Mutations in a minibinder against a Mor transcription activator domain-containing protein

The starting design is a helical minibinder of 83 residues that lays its first two helices against a mostly helical surface of the target, a Mor transcription activator domain-containing protein. All structures and binding outcomes here are computed predictions, and none has been measured.

Target sequence: MELSDETLQQIREMAAALLPPAEIAILISLPAGERSYFCDICRNHHHSPIYEAYHQGRLQTKFELRKTVIKLAKAGSPAAEPLADKYMKEQIIND

Starting binder: SMSVAELIYAAVDAADEKQDEIKARAGRDPEAPDDLERLAELFIGAVQIFEYIIENLAEFPEPGEEEAALEELEEILREIREI

In the middle of the interface, Phe43 on binder helix 2 rests against target Leu65, Thr68, Val69 and Leu72. Polar contacts lie around this patch: binder Tyr9 hydrogen bonds to target Thr61, binder Asp16 forms a salt bridge with target Lys71, and binder Glu37 hydrogen bonds to target Ser77 and the Ala79 backbone. Each step mutates the best binder so far, called the parent, and is compared with it.

The first step, Phe50Met in helix 2, leaves predicted binding about the same. Methionine lies against target Leu65 as the ring did. Elsewhere a salt bridge from binder Glu55 to target Arg58 is among the gains, while binder Ile8 slips off target Leu65. The starting design remains the parent.

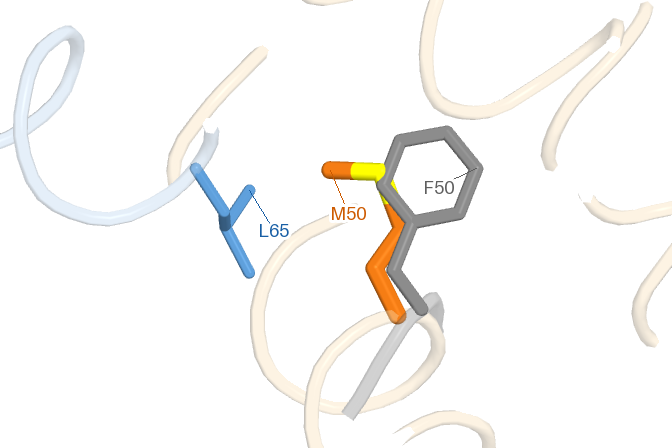
Phe50Met beside target Leu65, with the old side chain in gray, the new one in orange and target residues in blue. Only one of the repeated predictions is pictured each time, with dashes for its possible hydrogen bonds; the text follows the consensus of the predictions, so the two can differ.

Ile54Glu, further along helix 2, is predicted to strengthen binding. Isoleucine engaged target Arg58 through a backbone hydrogen bond, whereas glutamate lies against target Arg58 and Lys62 and forms salt bridges with both. An acid probably suits this basic patch better than a hydrocarbon does. The variant becomes the parent.

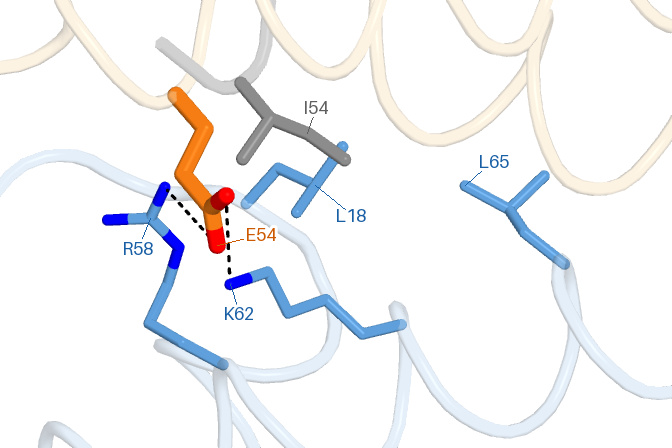
Ile54Glu with target Leu18, Arg58, Lys62 and Leu65.

With Gln19Leu in helix 1, the modelled interaction gets stronger, and the mutation is kept. Both side chains touch target Lys71 and Leu72, so the partners are unchanged. The likely benefit is that a nonpolar group replaces an amide beside the target's leucine and the aliphatic stem of its lysine.

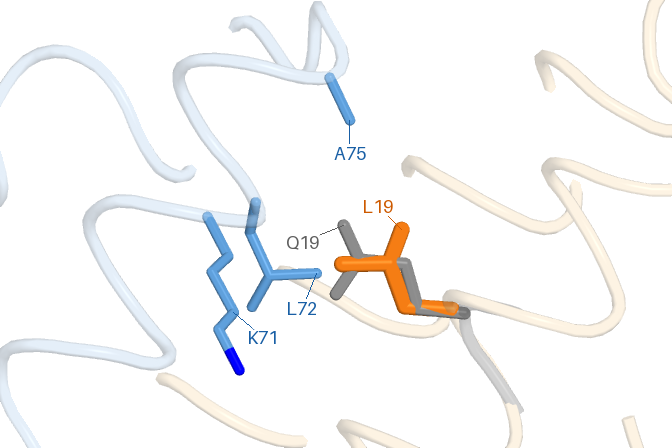
Gln19Leu with target Lys71, Leu72 and Ala75.

Glu37Val/Ile44Trp/Glu51Met, all in helix 2, is predicted to destabilize the complex severely. Valine gives up the hydrogen bonds to target Ser77 and Ala79. Tryptophan loses the isoleucine's contact with target Ala79 and Ala80 and only grazes Tyr87, while methionine finds no steady partner. Lost polar bonds and excess bulk may both contribute, but this step cannot separate them. The parent stays.

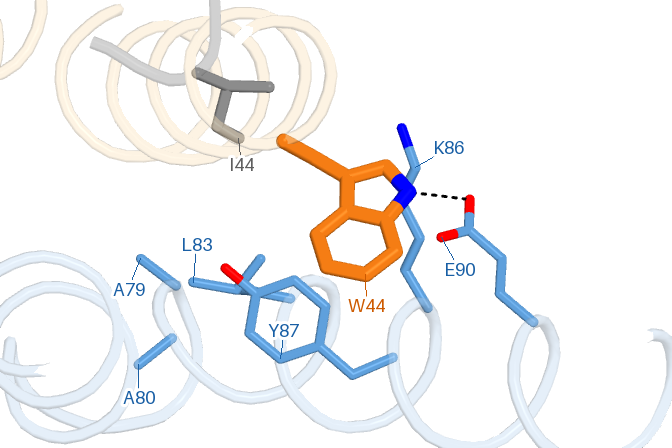
Ile44Trp with target Ala79, Ala80, Leu83, Lys86, Tyr87 and Glu90.

Phe50Leu makes no appreciable difference to predicted binding. In this parent the ring sits among target Leu18, Thr61, Lys62 and Leu65, and leucine reaches all but Thr61. A smaller hydrophobic side chain appears adequate, although phenylalanine is retained.

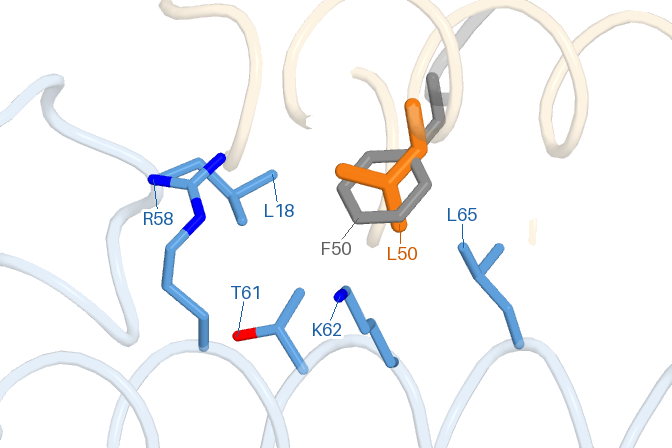
Phe50Leu with target Leu18, Arg58, Thr61, Lys62 and Leu65.

The helix 1 variant Ala5Trp/Ile8Val/Lys23Leu is predicted to bind more weakly and is set aside. Alanine lay against target Ala17 and Leu18, whereas tryptophan meets Ala16 and Ala17. The shorter valine no longer reaches target Leu65, and binder position 23 only skims target Ala75 either way. Poorer fit near the start of the helix is plausible, but no single mutation can be blamed.

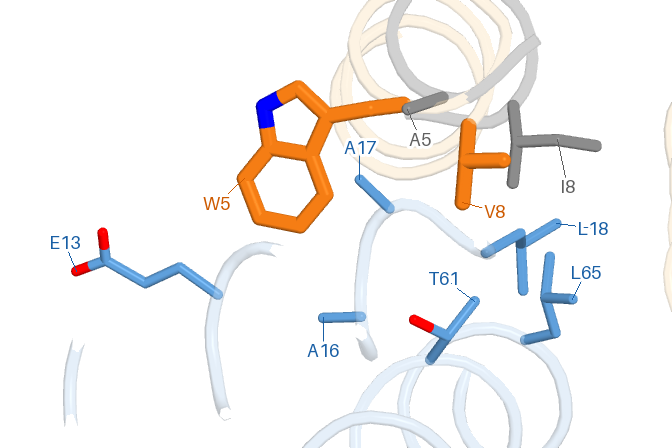
Ala5Trp and Ile8Val with target Glu13, Ala16, Ala17, Leu18, Thr61 and Leu65.

Ala58Gly, in the loop after helix 2, is predicted to stabilize the complex. Alanine had no steady contact, and glycine only brushes target Leu18, Pro20 and Arg58. Its neighbours gain more: binder Leu57 meets target Arg43, and binder Glu59 settles against target Pro20 and forms a salt bridge with Arg43. Glycine's backbone freedom may let the loop approach the target. The mutation is carried forward.

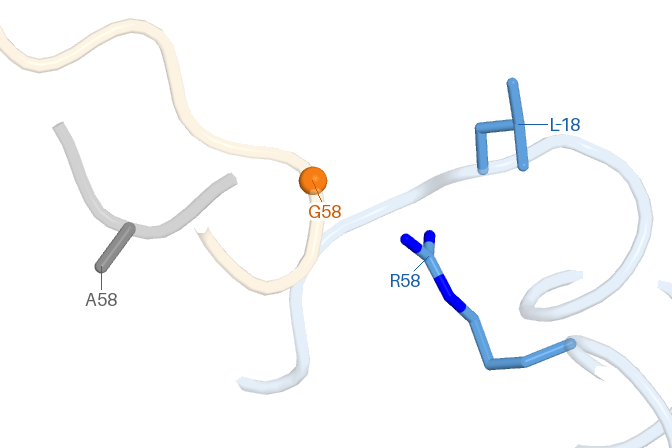
Ala58Gly near target Leu18 and Arg58, with the old binder laid onto the new pose.

Phe50Leu, now on the parent with the altered loop, is predicted to bind about as tightly. Leucine reproduces the ring's contacts with target Leu18, Thr61, Lys62 and Leu65, which suggests that aromaticity is not essential here. The parent is unchanged.

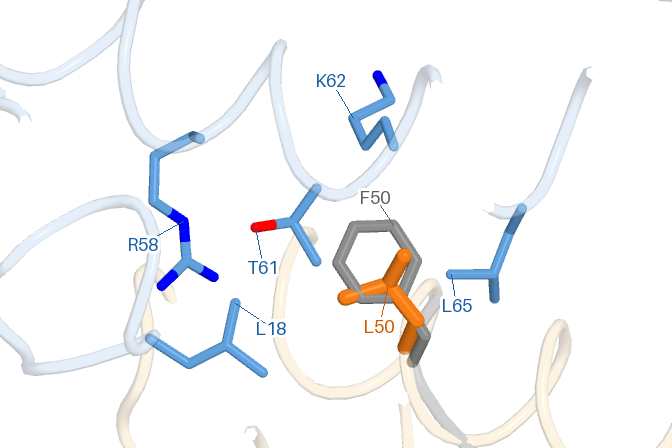
Phe50Leu in the Gly58 binder, with target Leu18, Arg58, Thr61, Lys62 and Leu65.

Glu37Arg is predicted to weaken binding and is dropped. Glutamate hydrogen bonded to target Ser77 and the Ala79 backbone, but arginine makes only glancing contact with them. This site, where a target loop runs into a helix, probably calls for a hydrogen bond acceptor, a role that the arginine side chain cannot fill.

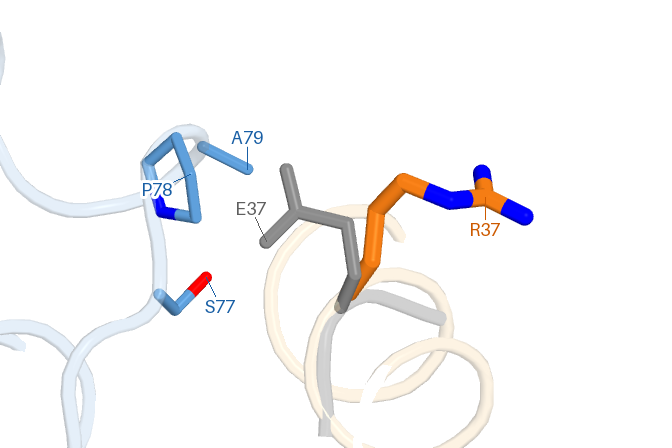
Glu37Arg with target Ser77, Pro78 and Ala79.

The loop variant Leu57Gly is predicted to bind more tightly and becomes the parent. Leucine leaned against target Arg43, while glycine makes a backbone hydrogen bond to that residue. A more flexible main chain may be able to turn toward the arginine, and the bond seems to outweigh the lost side-chain contact.

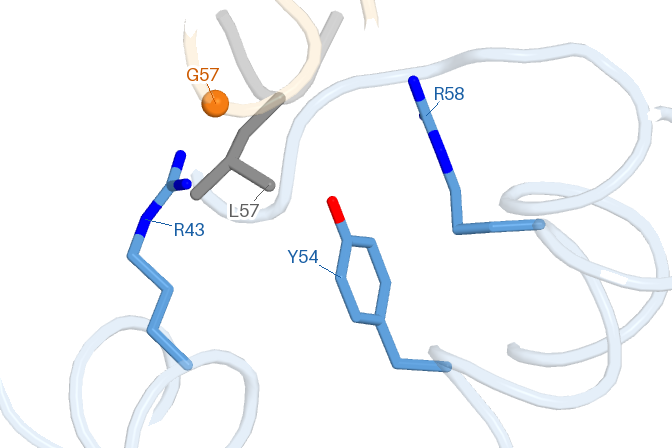
Leu57Gly with target Arg43, Tyr54 and Arg58.

With Glu37Val alone, the modelled interaction gets weaker, so glutamate stays. The valine side chain cannot hydrogen bond to target Ser77 or Ala79 and hardly reaches the latter. A basic and a nonpolar replacement have now each lost ground, which points to the missing carboxylate as the common cause.

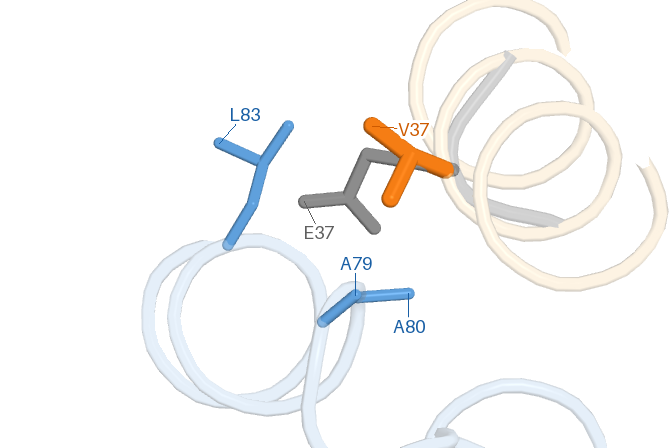
Glu37Val near target Ala79, Ala80 and Leu83, with the old binder laid onto the new pose.

Ile8Tyr in helix 1 is predicted to weaken binding greatly. Tyrosine keeps the contact with target Leu65 and adds Leu18, but binder Val47 loses target Leu65, binder Phe50 loses target Thr61, and the bond from binder Gly57 to target Arg43 disappears. The large ring may wedge the surfaces out of register. Isoleucine is retained.

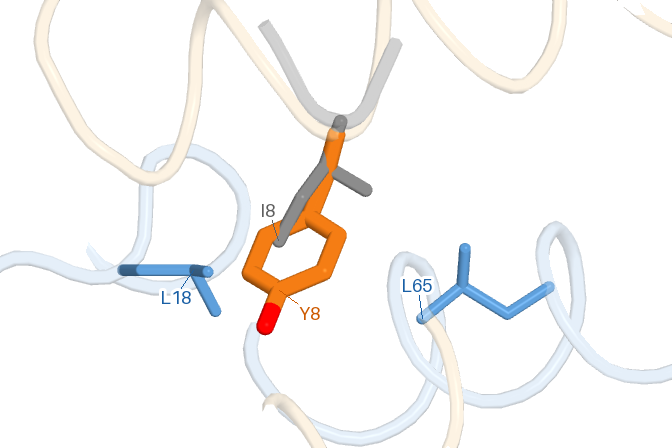
Ile8Tyr with target Leu18 and Leu65.

Glu74Arg in helix 3 leaves the modelled interaction essentially unchanged and is not adopted. Neither side chain has a lasting contact with the target, which is presumably why even a charge reversal is tolerated.

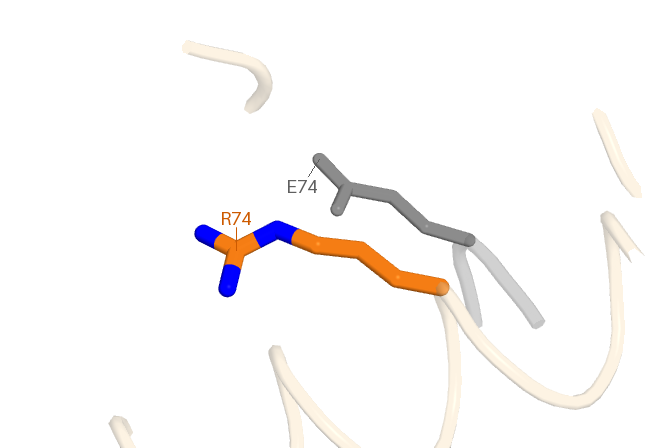
Glu74Arg, with no target residue close enough to be drawn.

Phe50Tyr has little effect on predicted binding, and the parent stays. The ring keeps its contacts with target Leu18, Thr61, Lys62 and Leu65, and the hydroxyl gains no hydrogen bond to the target. Taken with methionine and leucine, this suggests that the site accepts sizeable hydrophobic groups of several shapes.

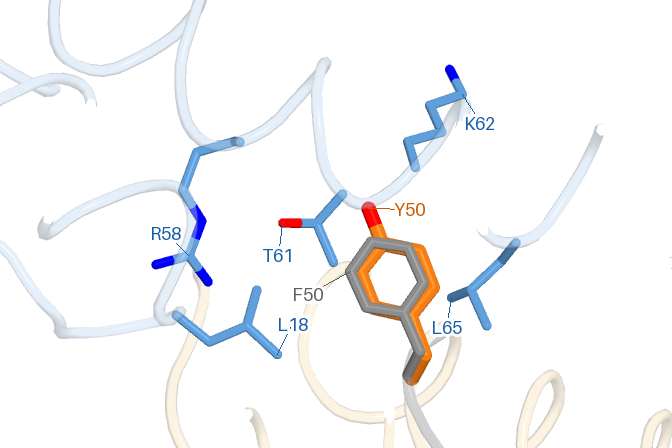
Phe50Tyr with target Leu18, Arg58, Thr61, Lys62 and Leu65.

Gly58Ile is predicted to destabilize the complex. Isoleucine makes fuller contact with target Leu18 and Arg58 than glycine did, yet binder Gly57 and Glu59 both lose their bonds to target Arg43, and Glu59 also leaves target Pro20. Glycine, which is kept, has now outperformed alanine and isoleucine, probably because it lets its neighbours reach their partners.

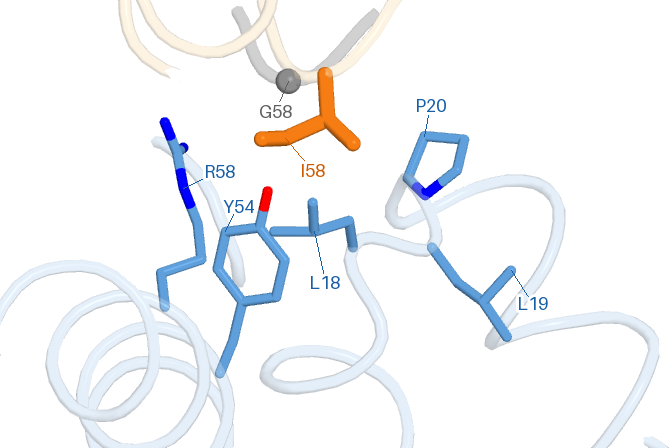
Gly58Ile with target Leu18, Leu19, Pro20, Tyr54 and Arg58.

Ile8Leu/Asp20Ala/Glu37Asp is predicted to strengthen binding, and all three mutations enter the parent. Aspartate preserves the hydrogen bonds to target Ser77 and the Ala79 backbone with a shorter side chain. Leucine touches target Leu18 and Leu65 only lightly, where isoleucine sat against Leu65, and binder position 20 has no steady partner before or after. Some contacts elsewhere are lost, so the contacts do not explain the gain, and no one mutation can take the credit.

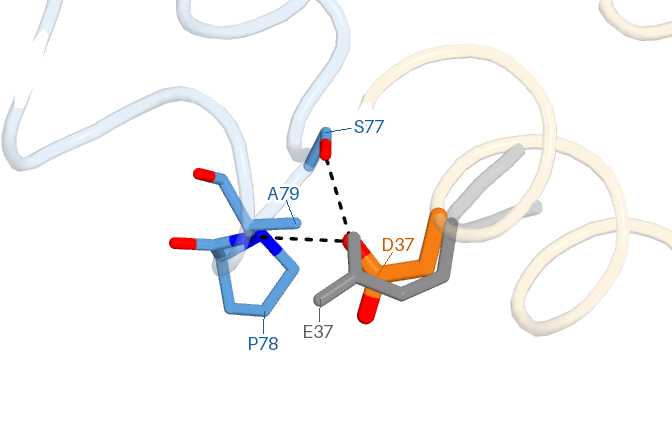
Glu37Asp with target Ser77, Pro78 and Ala79.

The variant Ala40Phe/Glu54Gln/Glu59Tyr is predicted to bind far more weakly and is discarded. Glutamine reduces the salt bridge with target Arg58 to a hydrogen bond, and tyrosine loses target Pro20 and Arg43. Phenylalanine reaches beyond the alanine's partner, target Leu72, to Ala79, Ala80 and Leu83, while binder Asp37 loses its bond to the target Ala79 backbone. Crowding and lost charge pairing are both plausible causes, in unknown proportion.

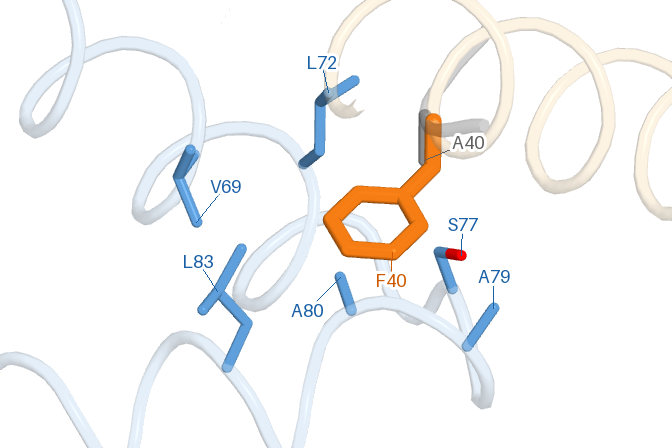
Ala40Phe with target Val69, Leu72, Ser77, Ala79, Ala80 and Leu83.

The best design in the series carries Ile8Leu/Gln19Leu/Asp20Ala/Glu37Asp/Ile54Glu/Leu57Gly/Ala58Gly. It is predicted to bind far more tightly than the starting design, and its interface is modelled with confidence.

Final binder: SMSVAELLYAAVDAADEKLAEIKARAGRDPEAPDDLDRLAELFIGAVQIFEYIEENGGEFPEPGEEEAALEELEEILREIREI

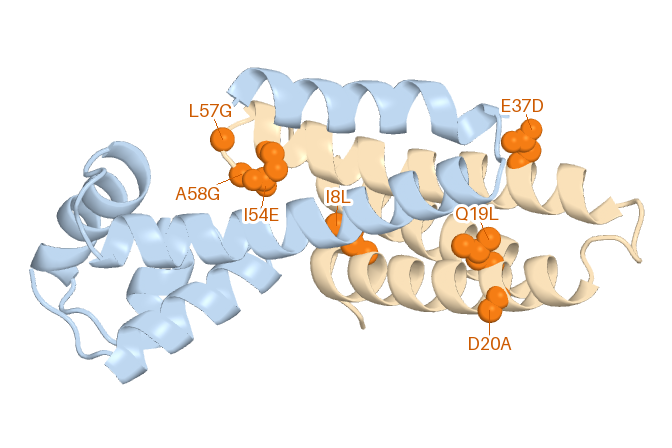
The whole final complex, with the target in pale blue, the binder in pale orange and side chains that differ from the start as orange spheres.

Against this target, the predictions favor a hydrophobic centre bordered by acids. Binder Leu19, Leu39, Ala40 and Phe43 cover the target helix around Leu72, binder Leu36 and Ile44 extend that cover from target Ala75 to Leu83, and binder Ala5 and Tyr9 rest on target Ala17 and Thr61 respectively. Of these, only Leu19 was tested by itself. Binder position 50, over target Leu65, does about equally well with phenylalanine, tyrosine, leucine or methionine.

At the edges, the predictions favor a carboxylate at binder position 37 for target Ser77 and the Ala79 backbone, and glutamate at binder position 54 for target Arg58. Binder Asp16 and Glu59 add salt bridges to target Lys71 and Arg43 respectively, and glycines at binder positions 57 and 58 appear to help the loop engage Arg43.

The predictions argue against valine or arginine at binder position 37, a side chain at 58 and tyrosine at 8. Large aromatics at binder positions 5, 40 and 44 are also suspect, although they were tried only alongside other mutations. A bigger side chain can gain contacts of its own while its neighbours lose theirs, so it should be judged across the whole interface.